The target is dithiol-disulfide isomerase from Lactobacillaceae.

Target sequence: MLELYLFINPIGTSCFNSEQNILRLAEVLKDQLKFRFIPFINLETISSMMVENSLPLNNLNLRNLLFQKAYQASLDYKAALFQGKKRGREFLLNLQQEIFENNISYCDQLVQQIAITSHLDWEMFTNDRRSNFTANSFRQDLQMAAEMKVHSYPTIVIYNLEGIDCGVSLTECNSYQLLEDLCNGKLNDLLINQDNSKNQNIPHLHTL

Starting minibinder sequence: PLSEPDRREIARYEARKHRKPLTFAEVVAAFRDLREEFAATGEAVSVDLQGMGLTIVFLPGSPSRR

Predicted complex (target, then binder):
């Protein structure tokens, strides 16, 4: 069984396509795939947000504001997940769609609208988003990102590919077809049934 | 003056402008080469395909991954 982790910035506009690709892949693979969307933040993810949105990189007040918004959005996503994986995913996707398509800034009014649209109990959500349990859940996600050496979003990490106890990390992968071909057994068939004949067209290894 | 993380992020953004489509055949070749290197050395190996971010990490069976 494949285990897939998609590391995201909940308010990063580039994550939506990768999230849709994983949901589509899960429909194809069913019980052969387990997946999780994992929020994380660091200084580099905030810089990425600024570059993606053509914002001035030297503005420390804007960096701090974006960090606070990304942090709160991560807590809010974790809080939404306490009401179920489906409702938590609806919250995340609806939030991103409003920010990306309608250019709406992350704020409490938007969060309330998204929570209602995503069928969350608002009183439960309001209590959970401030709770130590939610903060601890997000801290565990940050630890997982560090353990898997994830530095940027979106990053896909797949375990048990080919039945090998190893991790495969794909950063900024936007191709659904590549993901499906990796995960549907086609890679294993090609690796087992091929003589390794003279494929040198891929730039080779470094220890970075 | 830009910080080191900012320079890296701008470099990634510029690399996206010249990114060519990654074919499945290129991925298979990369997996084959990395699997052979990992089998020979037992050490983690990676490749970055023109800023596509394909990183393959082959680690010895580690229980910390659970």
């Amino acid at each position: 069984m494949l285990e897939l982790y998609l590391f995201i910035n909940p308010i990063g506009t580039s994550c939506f396509n990768s999230e849709q690709n994983i949901l589509r892949l899960a429909e194809v693979l069913k019980d052969q795939l387990k997946f999780r969307f994992i929020p994380f933040i660091n200084l580099e993810t905030i810089s990425s947000m600024m570059v993606e949105n053509s914002l001035p990189l030297n503005n420390l007040n804007l960096r701090n504001l974006l960090f606070q918004k990304a942090y709160q959005a991560s807590l809010d996503y974790k809080a939404a997940l306490f009401q179920g994986k489906k409702r938590g995913r609806e919250f995340l996707l609806n939030l991103q769609q409003e920010i990306f398509e309608n250019n709406i800034s992350y704020c409490d009014q938007l969060v309330q609208q998204i929570a209602i649209t995503s069928h969350l109990d608002w009183e439960m959500f309001t209590n959970d988003r401030r709770s130590n349990f939610t903060a601890n859940s997000f801290r565990q996600d940050l630890q997982m990102a560090a353990e898997m050496k994830v530095h940027s979003y979106p990053t896909i990490v797949i375990y048990n590919l080919e039945g090998i106890d190893c991790g495969v990390s794909l950063t900024e992968c936007n191709s659904y077809q590549l993901l499906e071909d990796l995960c549907n057994g086609k890679l294993n068939d090609l690796l087992i049934n091929q003589d390794n004949s003279k494929n040198q067209n891929i730039p080779h290894l470094h220890t970075l | 003056p830009l910080s080191e993380p900012d320079r890296r992020e701008i470099a990634r953004y510029e690399a996206r402008k010249h990114r060519k489509p990654l074919t499945f055949a290129e991925v298979v070749a990369a997996f084959r080469d990395l699997r052979e290197e990992f089998a020979a050395t037992g050490e983690a190996v990676s490749v970055d395909l023109q800023g596509m971010g394909l990183t393959i990490v082959f680690l010895p069976g580690s229980p910390s991954r659970r």

All structures and binding effects described here are inferred by computation, and none is measured.

## Variant 1: L22I

Binder L22, in the loop before helix 2, only grazes target L178. The L22I variant is predicted to bind far better and becomes the baseline. I22 rests against L178, so its branching probably suits this hydrophobic spot. New salt bridges from binder R12 to target E172 and from binder R35 to target D195 may also contribute.

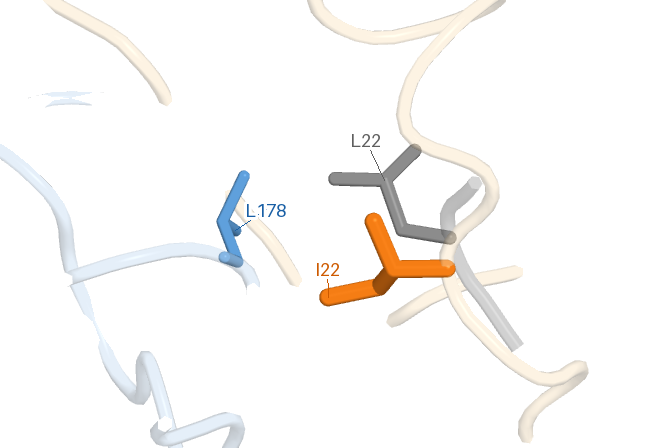
L22I beside target L178, with the old side chain in gray, the new one in orange and the target in blue. In every panel, a dashed line is a polar contact in that particular model; the text follows the consensus of the predictions, so the two can differ.

## Variant 2: R32Y

In binder helix 2, R32 lies against target L191 and Q194 and hydrogen-bonds to the latter. In the model, the R32Y variant looks like a far worse binder than the baseline, and it is dropped. The tyrosine contacts target L187 and L191 and hydrogen-bonds to the L187 backbone, but the Q194 bond and the bridge from binder R35 to target D195 disappear. A rigid ring may fit poorly against this target helix.

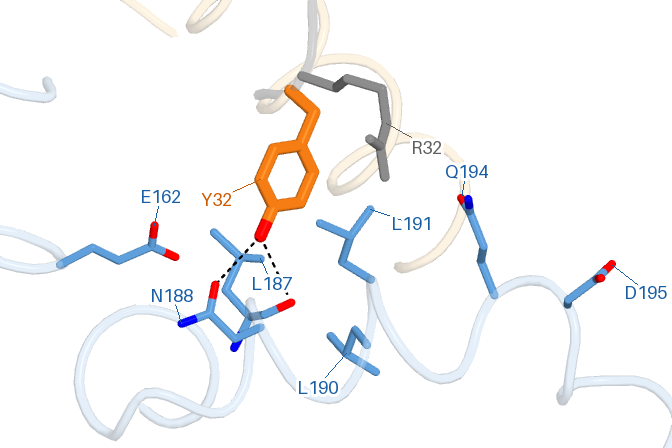
R32Y with nearby target residues, including L187, L191, Q194 and D195.

## Variant 3: P63R

P63R replaces a proline in the binder's C-terminal loop that contacts target Y5 and Y159. The predicted consequence is that binding holds, and the baseline stays. The arginine retains only Y159, suggesting that the Y5 contact matters little.

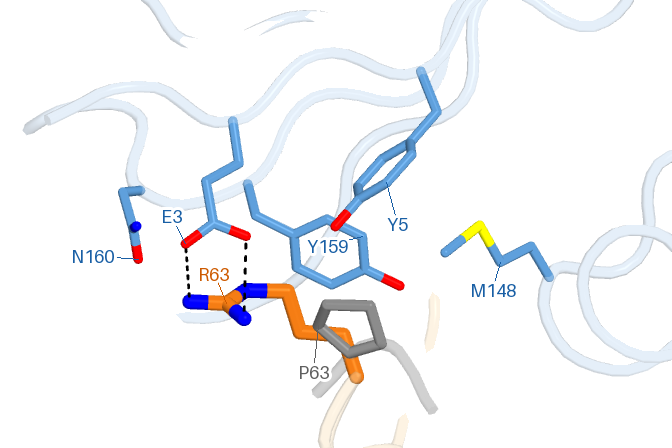
P63R with target Y5, Y159 and their neighbors.

## Variant 4: F58P

Binder F58, in the loop after strand 2, sits against target I164, C166 and V168. With F58P, the modelled association seems to improve, and the mutation joins the baseline. The proline only brushes target Y159, and the binder shifts on the target. Binder V28 gains target L187, while binder R16 and R19 make new contacts with target E172 as the R12 and R19 salt bridges to it are lost. The benefit may come from a constrained loop favoring this placement, since proline itself touches so little.

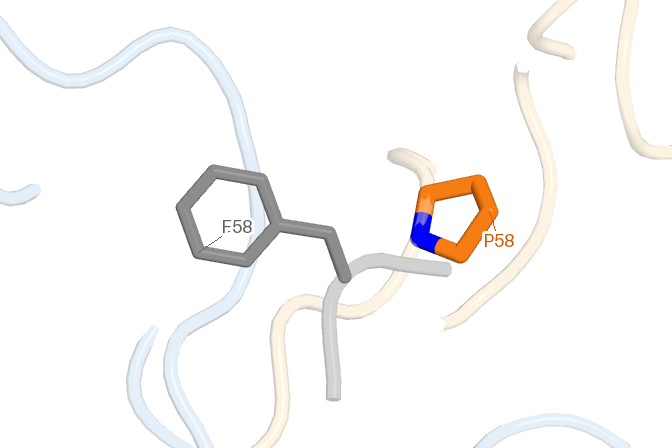
F58P, with the old binder overlaid on the new pose and no target residue near enough to draw.

## Variant 5: P58I

P58I replaces the new proline, which has only a glancing contact with target Y159. This variant is predicted to bind far worse and is discarded. The isoleucine reaches target C166, the pose moves again, and binder R16 and R19 lose their newly made contacts with target E172. Both phenylalanine and isoleucine touch C166 yet trail proline, so backbone shape probably outweighs hydrophobic contact here.

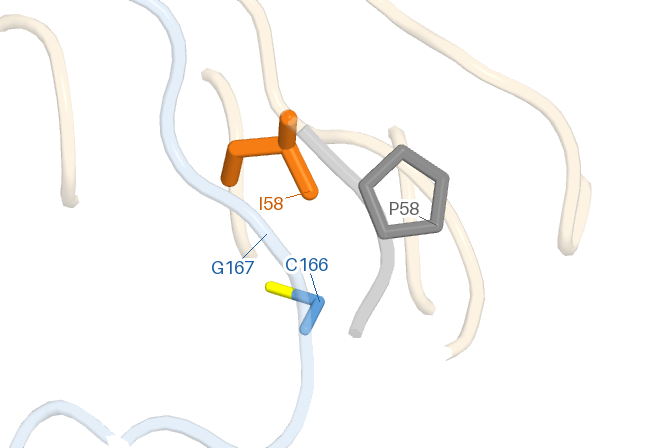
P58I near target C166 and G167, with the old binder overlaid on the new pose.

## Variant 6: I56L

I56, in binder strand 2, contacts target C166. The I56L variant looks neither better nor worse than the baseline in predicted binding and is not adopted. Leucine keeps the C166 contact, so either isomer appears adequate.

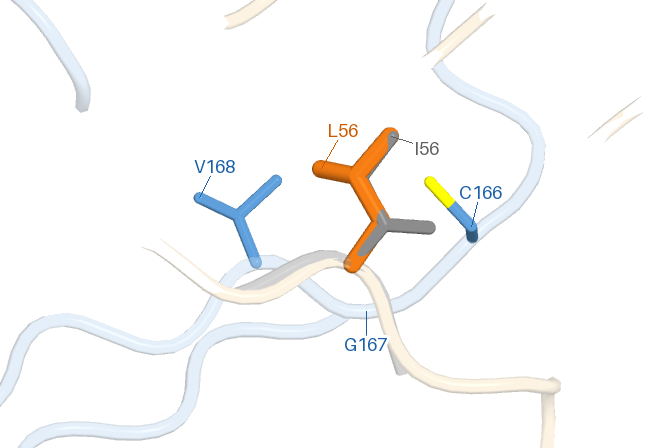
I56L beside target C166, G167 and V168.

## Variant 7: E9A

E9A removes a glutamate from binder helix 1 that hydrogen-bonds to target S48, touches V51 and lies near the negatively charged target E44. The computed result is that binding improves, and the mutation is carried forward. Alanine nestles against target S47 and S48, while binder P5 gains target L43 and E44, and binder R8 also meets E44. Relief of charge repulsion and a closer fit of the helix are both plausible reasons.

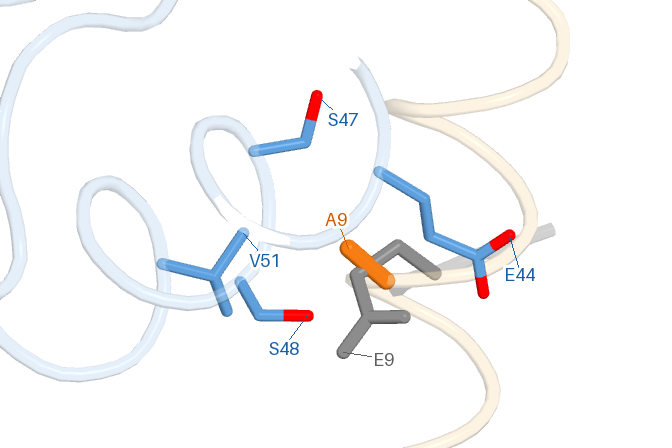
E9A among target E44, S47, S48 and V51.

## Variant 8: I10V

Binder I10, in helix 1, leans on target L57. With I10V, the predicted association seems to hold, and isoleucine stays. The shorter valine only skims target V51 and L57, which suggests that close packing here is not essential.

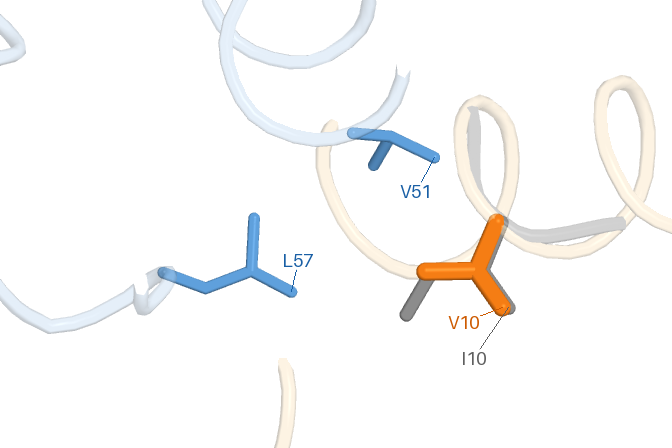
I10V with target V51 and L57.

## Variant 9: L2I

L2, in the binder's N-terminal loop, makes marginal contact with target L57. The L2I variant brings no predicted gain or loss and is set aside. Isoleucine has no consistent contact with the target, as might be expected of a peripheral position.

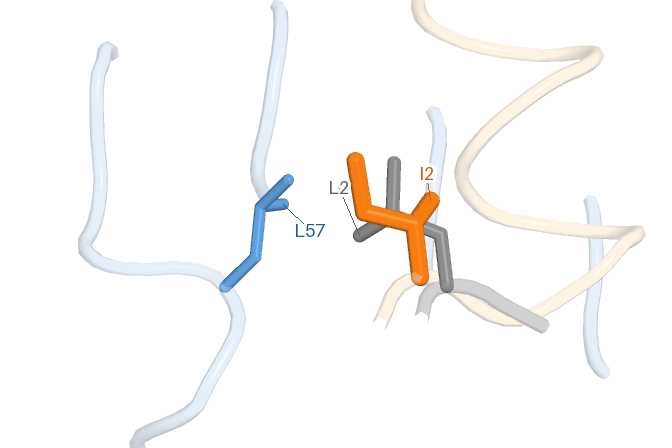
L2I near target L57.

## Variant 10: M52L

M52, in binder strand 2, contacts target L170, C173 and L178. The M52L variant looks equal to the baseline in computed binding, so methionine remains. Leucine keeps L170 and C173 but not L178, and this reduced hydrophobic contact apparently suffices.

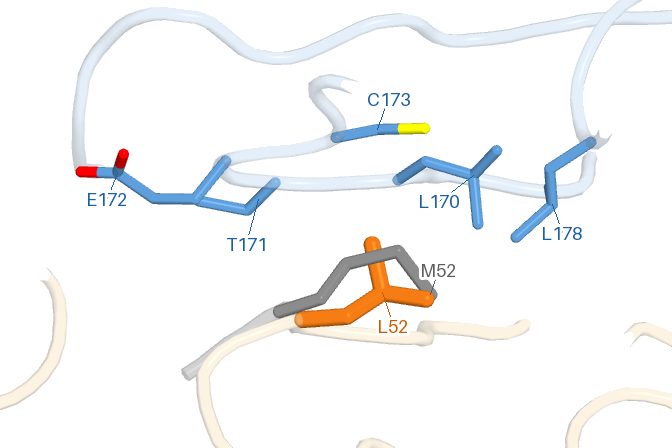
M52L with surrounding target residues, including L170, C173 and L178.

## Variant 11: R32M

R32M replaces the helix 2 arginine, which in the current baseline touches target L191 and forms a salt bridge with D195. Binding is predicted to hold, and the baseline is unchanged. Methionine lies along target L191 and Q194, suggesting that a flexible chain can serve without the charge.

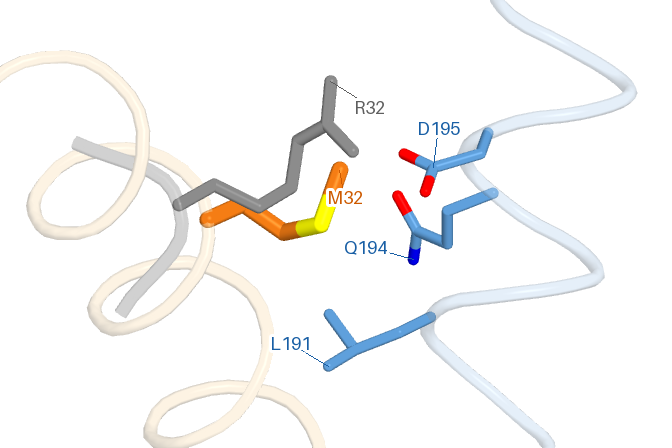
R32M beside target L191, Q194 and D195.

## Variant 12: R19N

Binder R19, in the loop after helix 1, contacts target E172 and hydrogen-bonds to its backbone. With R19N, the modelled association seems unchanged, and arginine is retained. Asparagine gives up E172 and only just reaches target N174, so the arginine's contacts appear dispensable.

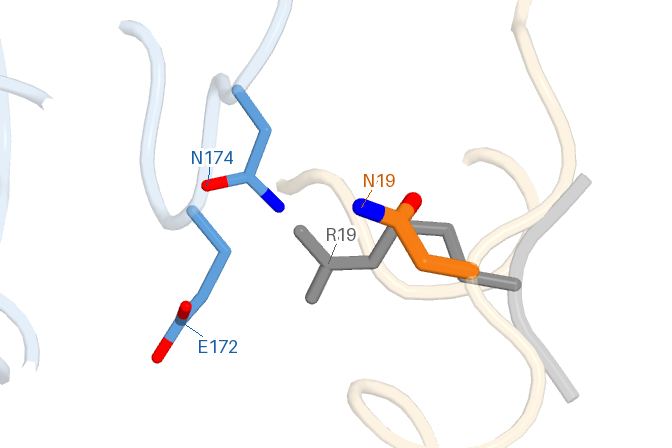
R19N with target E172 and N174.

## Variant 13: T55Q

T55, in binder strand 2, shares a backbone hydrogen bond with target S169. The T55Q variant is predicted neither to gain nor to lose affinity and is not kept. Glutamine preserves that bond, packs against S169 and hydrogen-bonds to the backbone of target K149. The contacts do not explain why these additions bring no benefit.

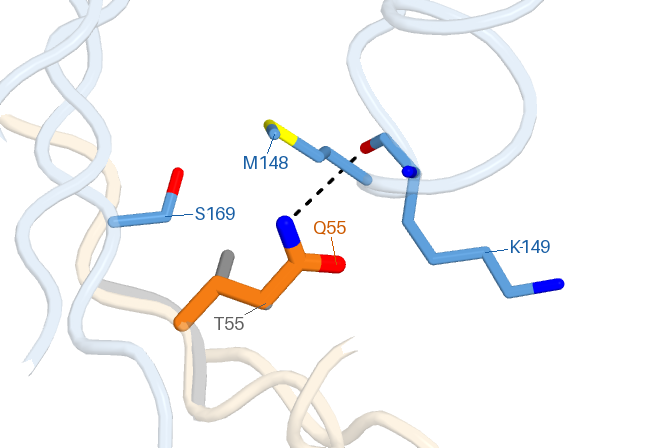
T55Q near target M148, K149 and S169.

## Variant 14: R32Q

R32Q puts a neutral amide in place of the binder arginine that meets target L191 and D195. In the predictions, this variant looks no stronger or weaker than the baseline, which stands. Glutamine keeps L191 and hydrogen-bonds to target Q194. With arginine, methionine and glutamine all tolerated, the tyrosine penalty more likely reflects shape than lost charge.

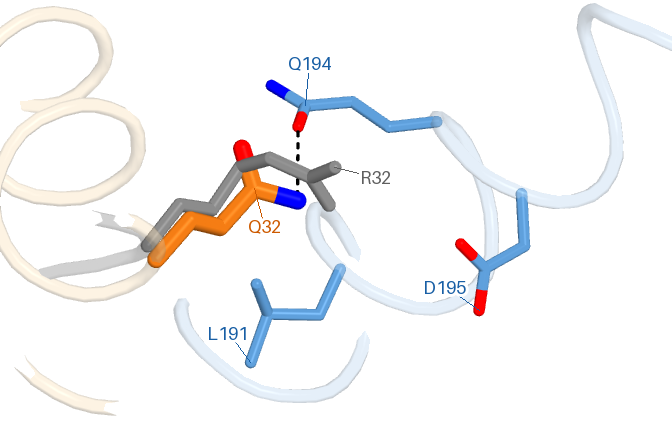
R32Q beside target L191, Q194 and D195.

## Variant 15: A9Y

A9Y enlarges the binder alanine that sits against target S47 and S48. The computed effect is that binding worsens, so alanine stays. Tyrosine hydrogen-bonds to S48 and reaches target V51, but binder P5 loses target L43 and E44, and binder D6 loses its salt bridge to target R63. As with glutamate, the longer side chain may hold the start of helix 1 away from the target.

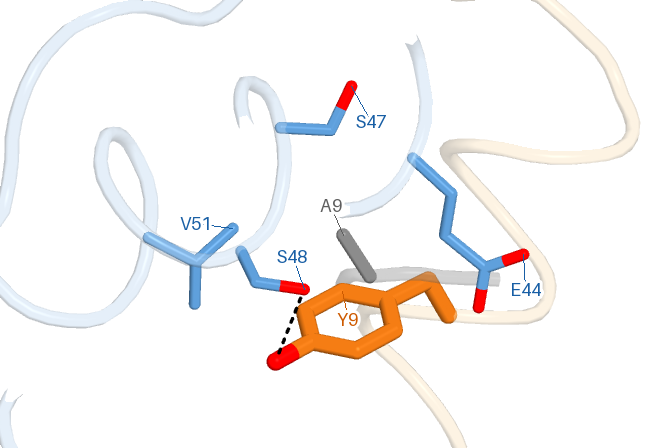
A9Y among target E44, S47, S48 and V51.

## Final design and target preferences

The best design carries L22I, F58P and E9A. It is predicted to bind far better than the start, and its interface is modelled with confidence.

Final sequence: PLSEPDRRAIARYEARKHRKPITFAEVVAAFRDLREEFAATGEAVSVDLQGMGLTIVPLPGSPSRR

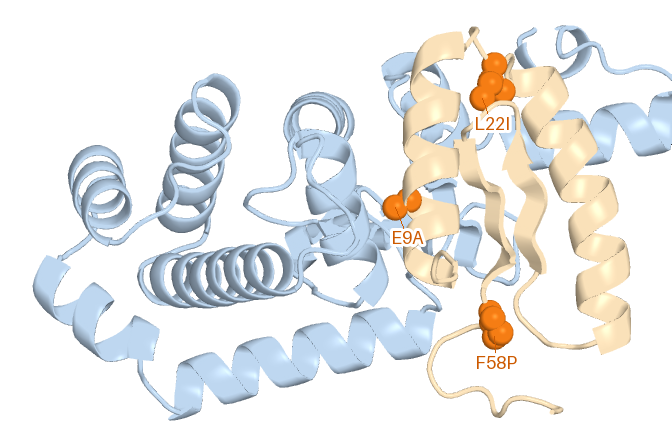
The final complex, with the target in pale blue, the binder in pale orange and the side chains changed by E9A, L22I and F58P as orange spheres.

The predictions favor a binder that presents hydrophobic F24, V27, V28 and F31 from helix 2 to the target surface around L178, L182, L187, L190 and L191. Alongside, binder G53, T55 and V57 pair through their backbones with target T171, S169 and G167. Helix 1 supplies complementary charges: binder D6 for target R63, R8 and R12 for target E44, and R16 for target E52 and E172. Apart from T55, these positions are not mutated here, so their roles rest on modelled contacts alone.

Among the residues compared, the predictions prefer a small, uncharged alanine at binder position 9, isoleucine at 22 and proline at 58, although the last two make no firm target contact in the final model. Position 32 accepts flexible side chains, charged or neutral, while positions 10, 52 and 56 tolerate conservative hydrophobic exchanges. The predictions disfavor an acidic or bulky residue at 9, tyrosine at 32, and phenylalanine or isoleucine at 58, even though these side chains make contacts of their own.